User: The target is a Mor transcription activator domain-containing protein from Ruegeria sp. ANG-R, and the binder is a nanobody.

Target: MVWKGDMADVADICGEDVALQLCERLPGIVVNVPKVVIETGYITKLDVDIAERLVAGFGGDRVYVPSQRPTFRETFAAIECLVDKGLTVPQIALRLGYTESWVRRCRKKAGAPQIPNKPDPRQLPLF

Starting nanobody: QVQLVESGGGLVQAGGSLRLSCAASGFLSDDVTDHWYRQAPGKEREWVAAIRSISGNTHYADSVKGRFTISRDNAKNTVYLQMNSLKPEDTAVYYCNVRDKLYYFISYDYWGQGTQVTVSS

Structure prediction before any mutation:
């Protein structure tokens, strides 16, 4: 199973079955994991054993549970996060597993400004 | 680009200790999870330990719990693995991984090239 984002950490730290149940029962949810097992909130949607392991590994943390199909909004947010890091369209496409054309079309559909094909000069030593 | 460089591996007698380091160069966000993985010859890569930067929470595989300690120096962007009471079955190439949380649902993984640890009987 290939895990994404926070679920990769959950799979490694708590077990793949914990990540699986989160994805099955709470897709698209940001879970604020309590420091101790409690009988309220999103954690009650999980089997007790799963909840205990999640609390042990992530108590006091937040985890995002991915949806099964990323929305356009989520895809655009991923692209823009990498733009904010100074990545070029080719670098974004490579890292996310998209074509450059797809990245450009996604940003154009959302009305985002065109970004350069070359690395941002601020990412190079001594501009 | 971020590069990870592991160091501190080597040959040690059973019962001995080693300290691995993983130094990151380049820009990482403040929200990362550092991992150590290992791969013995002919085996699949296995997770060993993790430390989350925001909470400081540490986690260990059952096979190393009580013997290994993961830590992080945030100022140096360096993660450490203190390995005590080493056993021959700890022999493996140890890999540093940094999972950089760019946004609440977006992360990017960086991997080191590995450092060899050999524990003799």
């Amino acid at each position: 199973m290939v895990w994404k984002g926070d679920m990769a950490d959950v799979a490694d730290i708590c077990g793949e079955d914990v990540a699986l149940q989160l994805c099955e029962r709470l897709p698209g949810i940001v879970v604020n994991v309590p420091k101790v097992v409690i009988e309220t909130g999103y954690i009650t949607k999980l089997d007790v054993d799963i909840a205990e392991r999640l609390v042990a590994g992530f108590g006091g943390d937040r985890v995002y549970v991915p949806s099964q199909r990323p929305t356009f909004r989520e895809t655009f947010a991923a692209i823009e996060c990498l733009v904010d890091k100074g990545l070029t369209v080719p670098q974004i496409a490579l890292r996310l597993g998209y074509t450059e054309s797809w990245v450009r079309r996604c940003r154009k559909k959302a009305g985002a400004p065109q970004i350069p094909n070359k690395p941002d000069p601020r990412q190079l030593p001594l501009f | 680009q971020v590069q990870l460089v592991e160091s501190g591996g080597g040959l040690v007698q059973a019962g001995g200790s080693l300290r691995l380091s993983c130094a990151a160069s380049g820009f990482l966000s403040d929200d990362v999870t550092d991992h150590w993985y290992r791969q013995a010859p002919g085996k699949e890569r296995e997770w060993v330990a993790a430390i989350r930067s925001i909470s400081g929470n540490t986690h260990y595989a059952d096979s190393v719990k009580g013997r290994f300690t993961i830590s992080r120096d945030n100022a140096k962007n360096t993660v450490y693995l203190q390995m005590n009471s080493l056993k021959p079955e700890d022999t493996a190439v140890y890999y540093c991984n940094v999972r950089d949380k760019l946004y609440y649902f977006i992360s990017y993984d960086y991997w080191g090239q590995g450092t060899q640890v050999t524990v003799s009987s």

What is the site like?

Reply: It includes acidic target residues D6, D9, D12 and D61, nonpolar I13 and F58, and a helix bearing C81 and K85. Numbering runs sequentially along each chain. All structures and binding effects here are model predictions, not experimental findings.

User: The first step swaps the binder's R to K at position 99 and K to R at 101, in CDR3. R99 touches target A8 and salt-bridges D9 and D12; K101 pairs with target D6. Might this be expected to bind more poorly?

Reply: Yes, poorer binding is expected, with no reliable pose. Both charges survive, so shape may matter too. The start remains the reference, the best design so far.

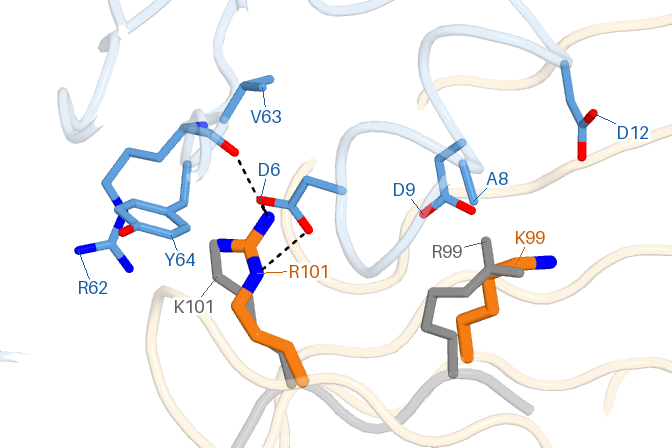
R to K at 99 and K to R at 101 near target D6, D9 and D12, with old side chains gray, new ones orange and target residues blue. The close-ups each come from a single predicted structure, whose polar contacts are dashed; some don't hold up in repeat predictions, and the text doesn't count them.

User: Next come R to H at 52 in CDR2, R to S at 99 and Y to F at 104. R52 contacts target D9, F58 and D61, R99 the same aspartates as before, and Y104 target Y64. What is the net effect?

Reply: A large predicted loss, without a trustworthy pose. Removing two arginines from an acidic surface is the likely cause.

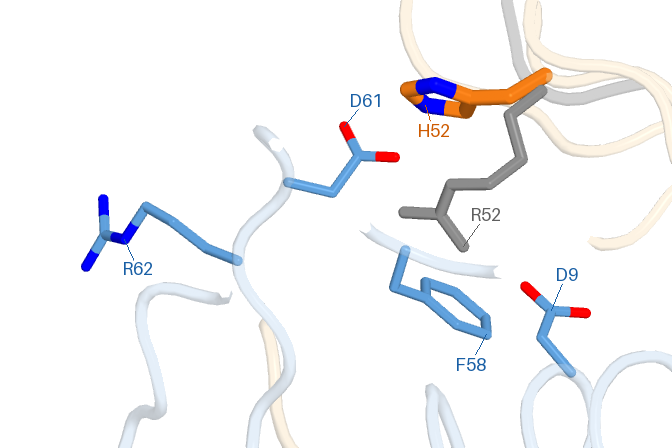
R to H at 52, overlaid on the earlier pose, near target D9, F58 and D61.

User: How do T to N at 33 in CDR1, L to E at 102 and F to Y at 105 look? T33 hydrogen-bonds target D9, L102 touches target C81, L82 and K85, and F105 target E74 and A78.

Reply: Promising: predicted binding improves, making this the reference. N33 hydrogen-bonds target D6 and D9, Y105 hydrogen-bonds target Y64, and E102 has no stable contact. The added bonds may help, though no swap is isolated.

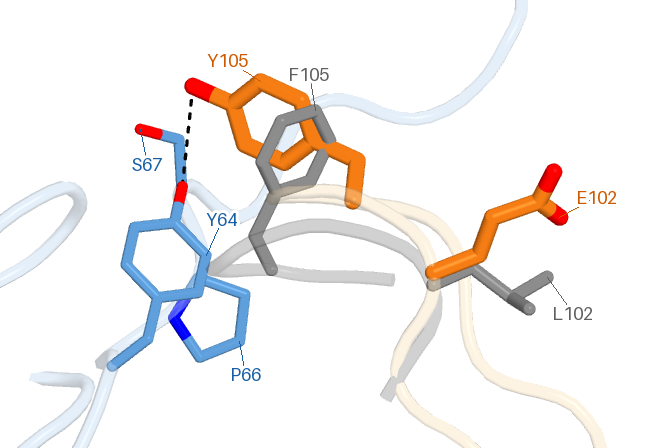
F to Y at 105 and L to E at 102, in the new pose, with target Y64 and S67.

User: Now S to T at 55, K to N at 101 and Y to I at 104. S55 hydrogen-bonds target D61, K101 pairs with target D6, and Y104 meets target V30 and Y64. Is binding preserved, improved or reduced?

Reply: Reduced, in the model, so none is kept. T55 retains its bond, but N101 only grazes target D6 and I104 loses target V30. Those thinner contacts may be responsible.

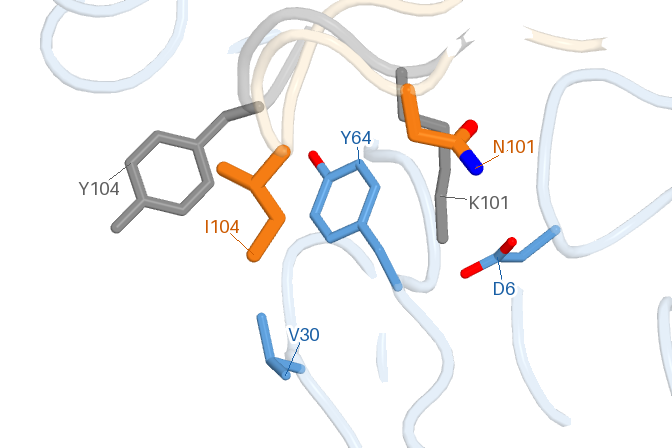
Y to I at 104 and K to N at 101, in the new pose, with target D6, V30 and Y64.

User: Take I to R at 54, which lacks a stable contact, with K to N at 101, again facing target D6. Is binding tightened or loosened?

Reply: Tightened, by the prediction, and both are kept. N101 hydrogen-bonds target D6, R54 rests against target R62 despite their like charges, and binder E102 gains a salt bridge to target K85. Position 101 apparently needs no charge.

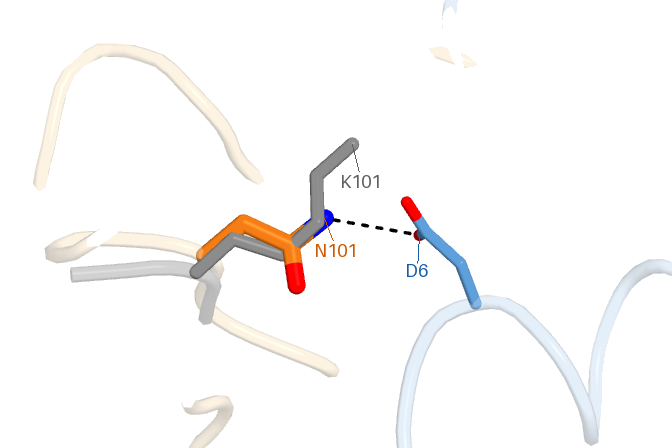
K to N at 101, in the new pose, beside target D6.

User: Then N to H at 57 and E to D at 102. N57 brushes target G57 and G59; E102 meets target C81 and K85. Might binding be poorer?

Reply: Yes, that is expected, and the reference stands. H57 skims target G59. D102 keeps the salt bridge but loses target C81, perhaps because it is shorter.

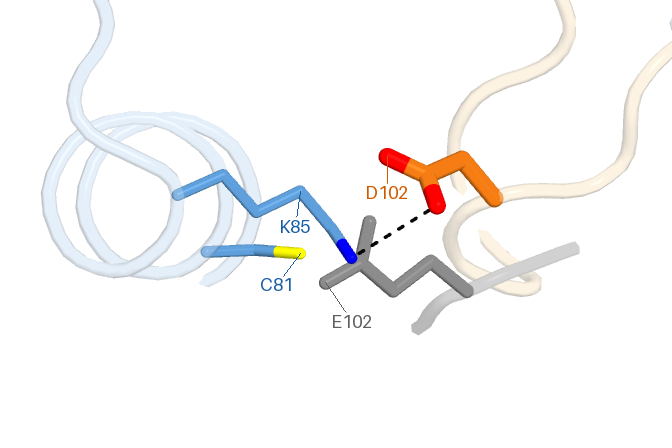
E to D at 102 beside target C81 and K85.

User: What is the net effect of S to I at 53 and S to T at 55? S53 has no lasting contact, while S55 hydrogen-bonds target D61.

Reply: A predicted gain, and both carry forward. I53 makes no lasting contact either, and T55 touches target D61 without the bond. The contacts don't explain this gain.

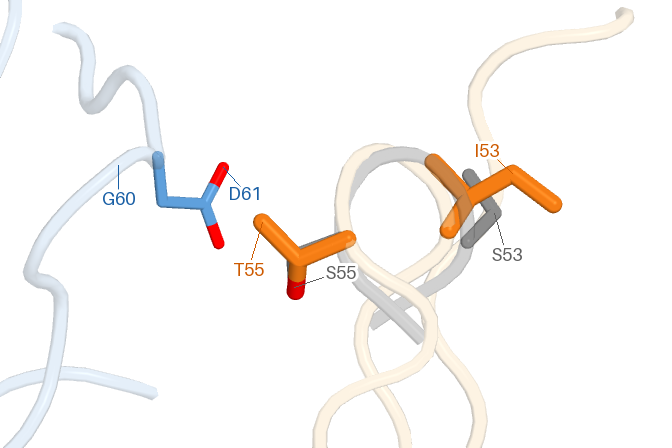
S to T at 55 and S to I at 53 near target G60 and D61.

User: How do A to Y at 50 and H to L at 59 look, both in CDR2? A50 grazes target I13; H59 lies against it and hydrogen-bonds the target's G57 backbone.

Reply: Very poor: predicted binding drops sharply, with no dependable pose, so both are discarded. Leucine's side chain cannot make that bond, and tyrosine may crowd the site.

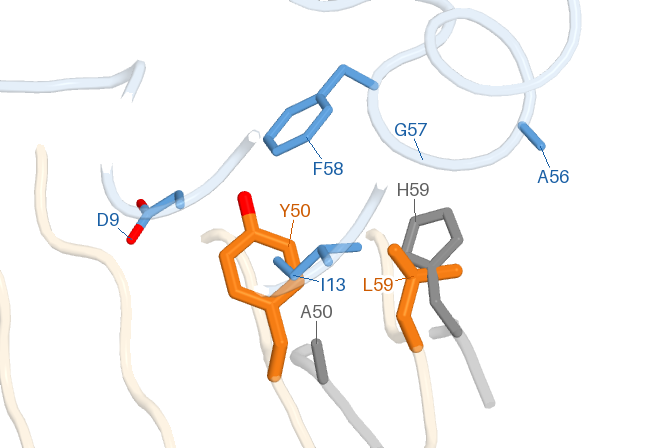
H to L at 59 and A to Y at 50 near target I13, G57 and F58.

User: Consider R to K at 99, E to Y at 102 and S to G at 107. R99 salt-bridges target D9, E102 target K85, and S107 hydrogen-bonds the target's G5 backbone. Is binding preserved, improved or reduced?

Reply: Greatly reduced in the prediction, and the reference holds. The pose moves: K99 touches target G5 and A8, Y102 touches C81, and G107 skims K4 and G5. All three polar links disappear, plausibly explaining the loss.

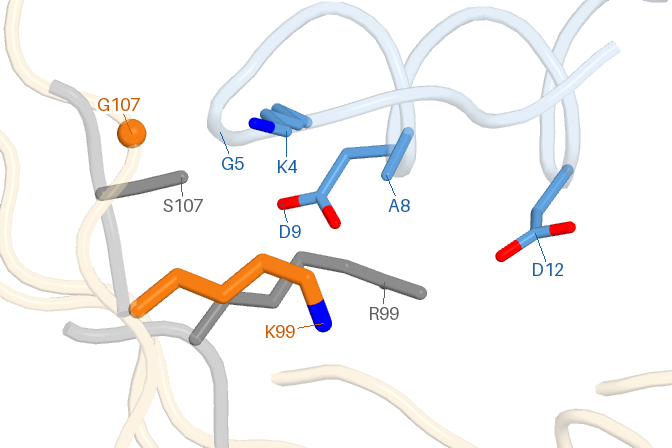
R to K at 99 and S to G at 107 near target G5, A8 and D9.

User: With R to I at 54 and N to R at 101, is binding tightened or loosened? R54 currently salt-bridges target D61, and N101 hydrogen-bonds target D6.

Reply: Loosened, by the model's account, so neither stays. I54 hardly reaches target D61. R101 pairs with target D6 but nears positive R62, which may offset that attraction.

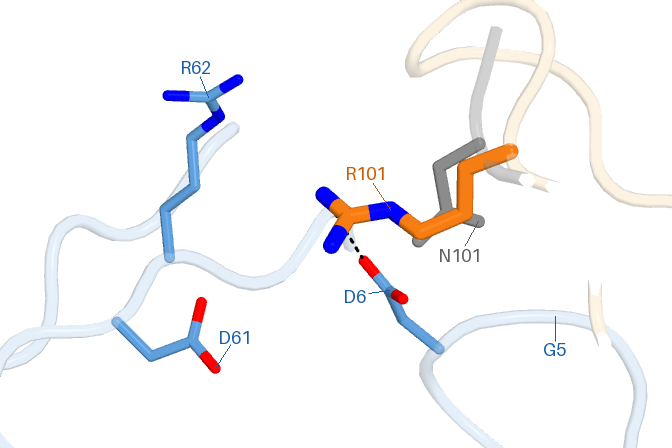
N to R at 101 with target D6, D61 and R62.

User: Might N to T at 33 with R to K at 99 bind more poorly? N33 now only brushes target D6 and D9, while R99 pairs with D9.

Reply: Yes, much poorer binding is expected, with no reliable pose, and both are dropped. Lysine at 99 recurs in losing variants, suggesting that arginine's broad, hydrogen-bonding tip matters.

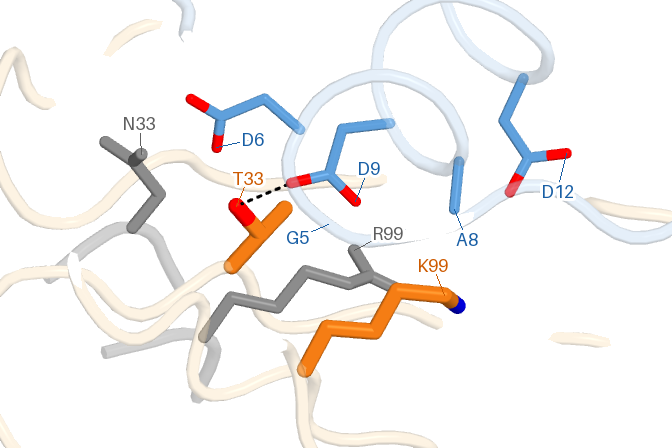
R to K at 99 and N to T at 33 near target D6, D9 and D12.

User: What is the net effect of N to T at 33 with S to Y at 107? N33 skims those aspartates, and S107 bonds to the target's G5 backbone.

Reply: A large predicted loss, leaving the reference unchanged. T33 hydrogen-bonds target D9, while Y107 leans on target K4 and G5 without serine's bond, which may be the greater cost.

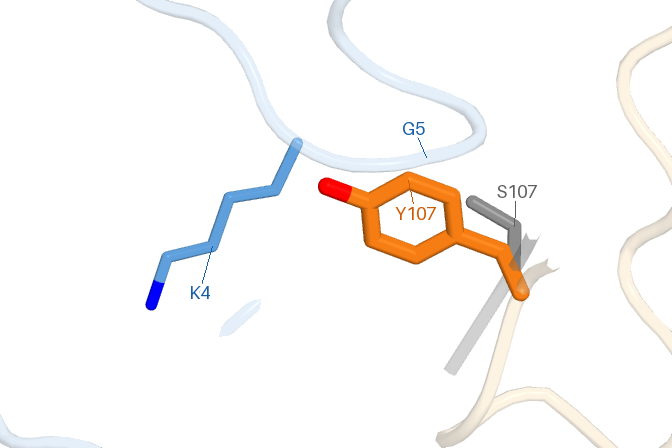
S to Y at 107, in the new pose, beside target K4 and G5.

User: How do Y to F at 104 and S to I at 107 look? Y104 touches target V30 and Y64, and S107 has its backbone bond.

Reply: Poor: modelled binding deteriorates greatly, so neither is kept. F104 retains both contacts, while I107 meets target K4 and G5 with no hydrogen bond. That again points toward serine.

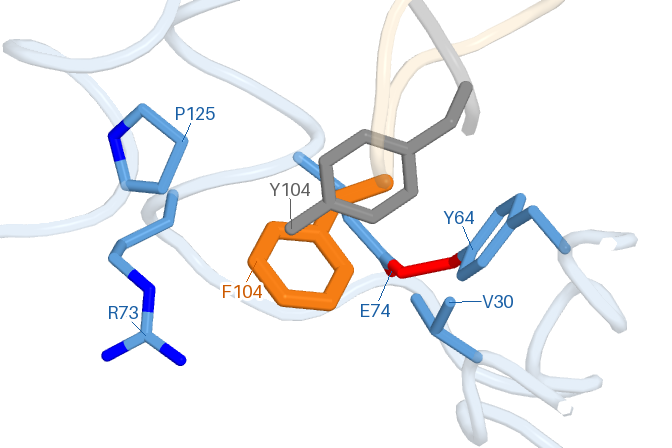
Y to F at 104 with target V30 and Y64.

User: In CDR1, take F to S at 27 and V to N at 32. F27 touches target K85; V32 has no consistent contact. Is binding preserved, improved or reduced?

Reply: Improved, as computed, giving a new reference. S27 scarcely meets target K85 and N32 gains no partner, so the contacts offer no explanation.

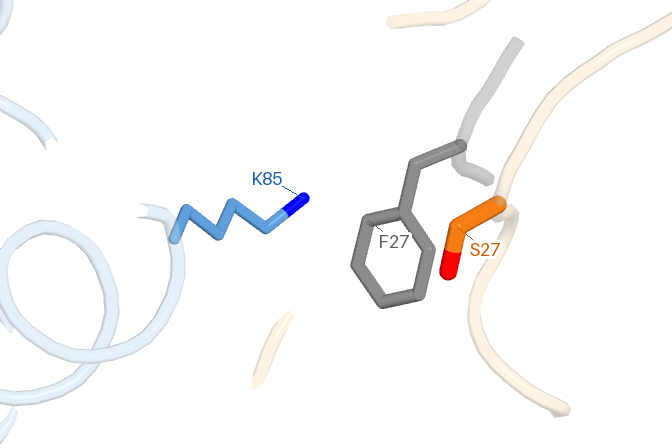
F to S at 27 beside target K85.

User: With N to R at 101 and E to Y at 102, is binding tightened or loosened? N101 bonds to target D6, and E102 meets target C81 and K85.

Reply: Greatly loosened, the model suggests, and the reference stays. R101 pairs with target D6 and touches Y64, but Y102 has no stable contact. Losing that hold on the helix probably contributes.

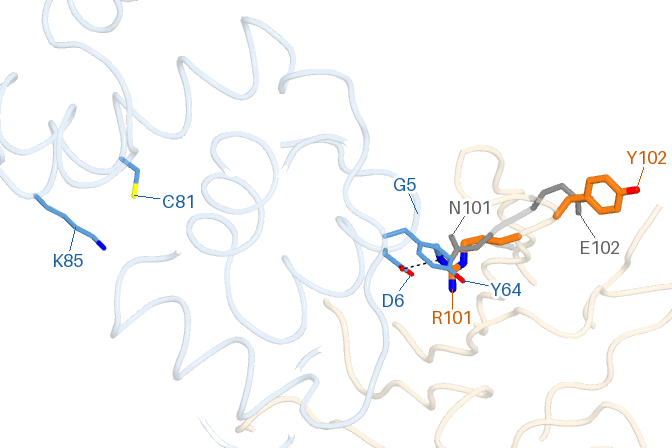
E to Y at 102 and N to R at 101 with target D6, Y64, C81 and K85.

User: Might N to R at 101, Y to F at 103 and Y to N at 105 bind more poorly? N101 contacts target D6, Y103 target C81, and Y105 target Y64 and E74.

Reply: Yes, far poorer binding is expected, so none stays. The pose changes: R101 meets target D6 and Y64, F103 loses contact, and N105 hydrogen-bonds target S67. The tyrosines may help seat CDR3.

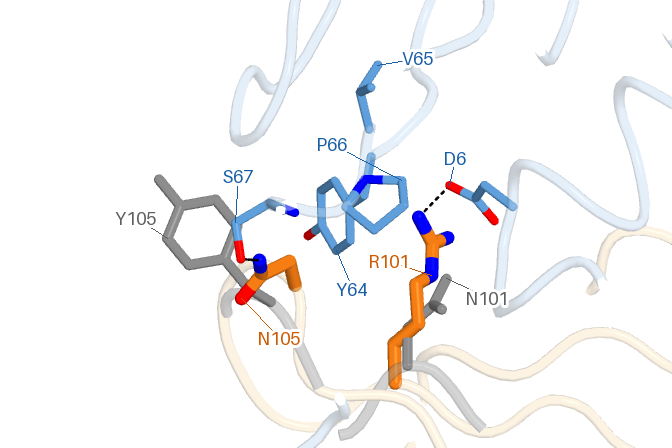
Y to N at 105 and N to R at 101, in the new pose, with target D6, Y64 and S67.

User: What is the net effect of R to Q at 99 and Y to I at 105? R99 pairs with target D9; Y105 rests against target Y64 and E74.

Reply: A large predicted loss, with no trustworthy pose, and both are dropped. Either the missing charge or the missing ring could be responsible.

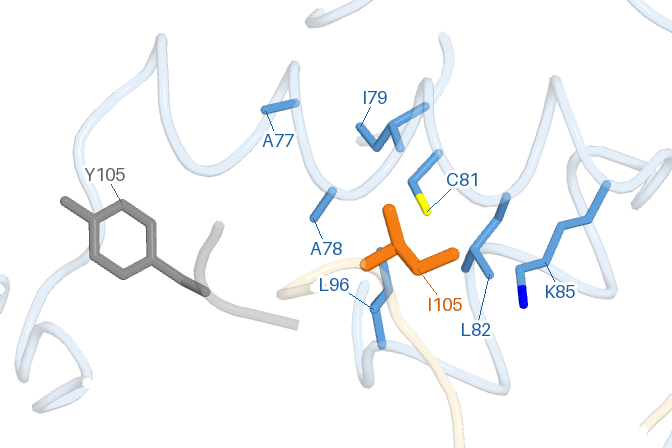
Y to I at 105, overlaid on the earlier pose, near target A78, C81 and L82.

User: How do N to F at 33 and Y to F at 105 look? N33 grazes target D6 and D9, and Y105 meets target Y64 and E74.

Reply: Very poor in the prediction, with an uncertain pose, so the reference stands. A bulky nonpolar ring may suit the aspartates badly, or tyrosine's hydroxyl may be missed.

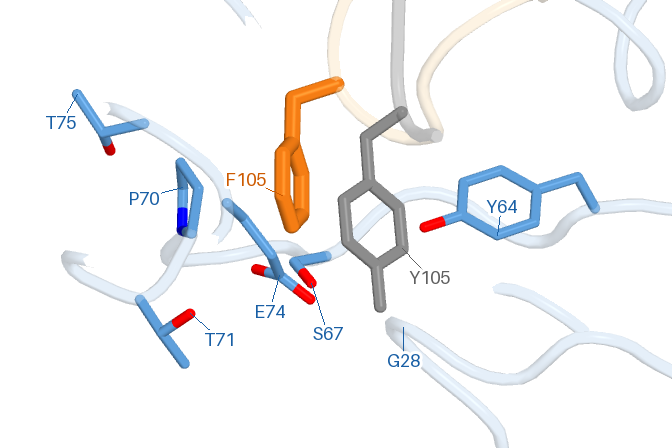
Y to F at 105, overlaid on the earlier pose, near target Y64 and E74.

User: Which design is best overall, and what does this target want?

Reply: The best carries the binder's S27, N32, N33, I53, R54, T55, N101, E102 and Y105. It has a confidently modelled interface and is predicted to bind far better than the start.

Final nanobody: QVQLVESGGGLVQAGGSLRLSCAASGSLSDDNNDHWYRQAPGKEREWVAAIRIRTGNTHYADSVKGRFTISRDNAKNTVYLQMNSLKPEDTAVYYCNVRDNEYYYISYDYWGQGTQVTVSS

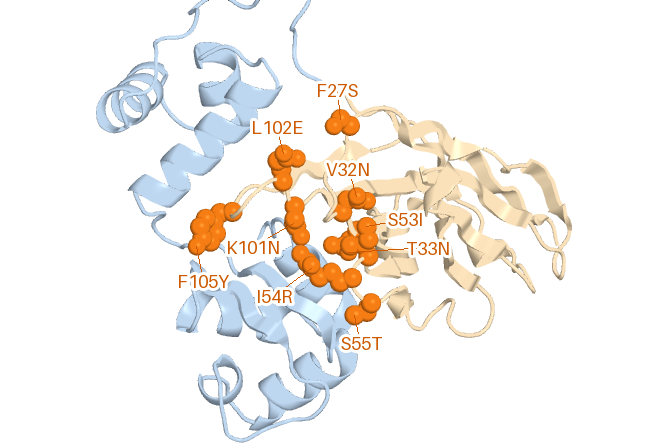
The final complex, with the target pale blue, the binder pale orange and changed side chains as orange spheres.

The predictions favor binder arginines at 52 and 99 against the acidic patch around target D9, supported by hydrogen bonds from binder H35 to target D9 and binder Y37 to target D12. Binder W47 and H59 cover target I13, with H59 also bonding to the target's G57 backbone.

In CDR3, they favor neutral N101 toward target D6, long acidic E102 toward target K85, Y105 against target Y64 and E74, and small polar S107 at the target's G5 backbone. Binder Y103, I106 and Y108 add nonpolar contact along the target's C81 helix.

They disfavor replacing R99, even with lysine, putting arginine at 101, shortening or neutralizing E102, and giving up S107's hydroxyl. Every swap came with others, so these preferences remain inferences.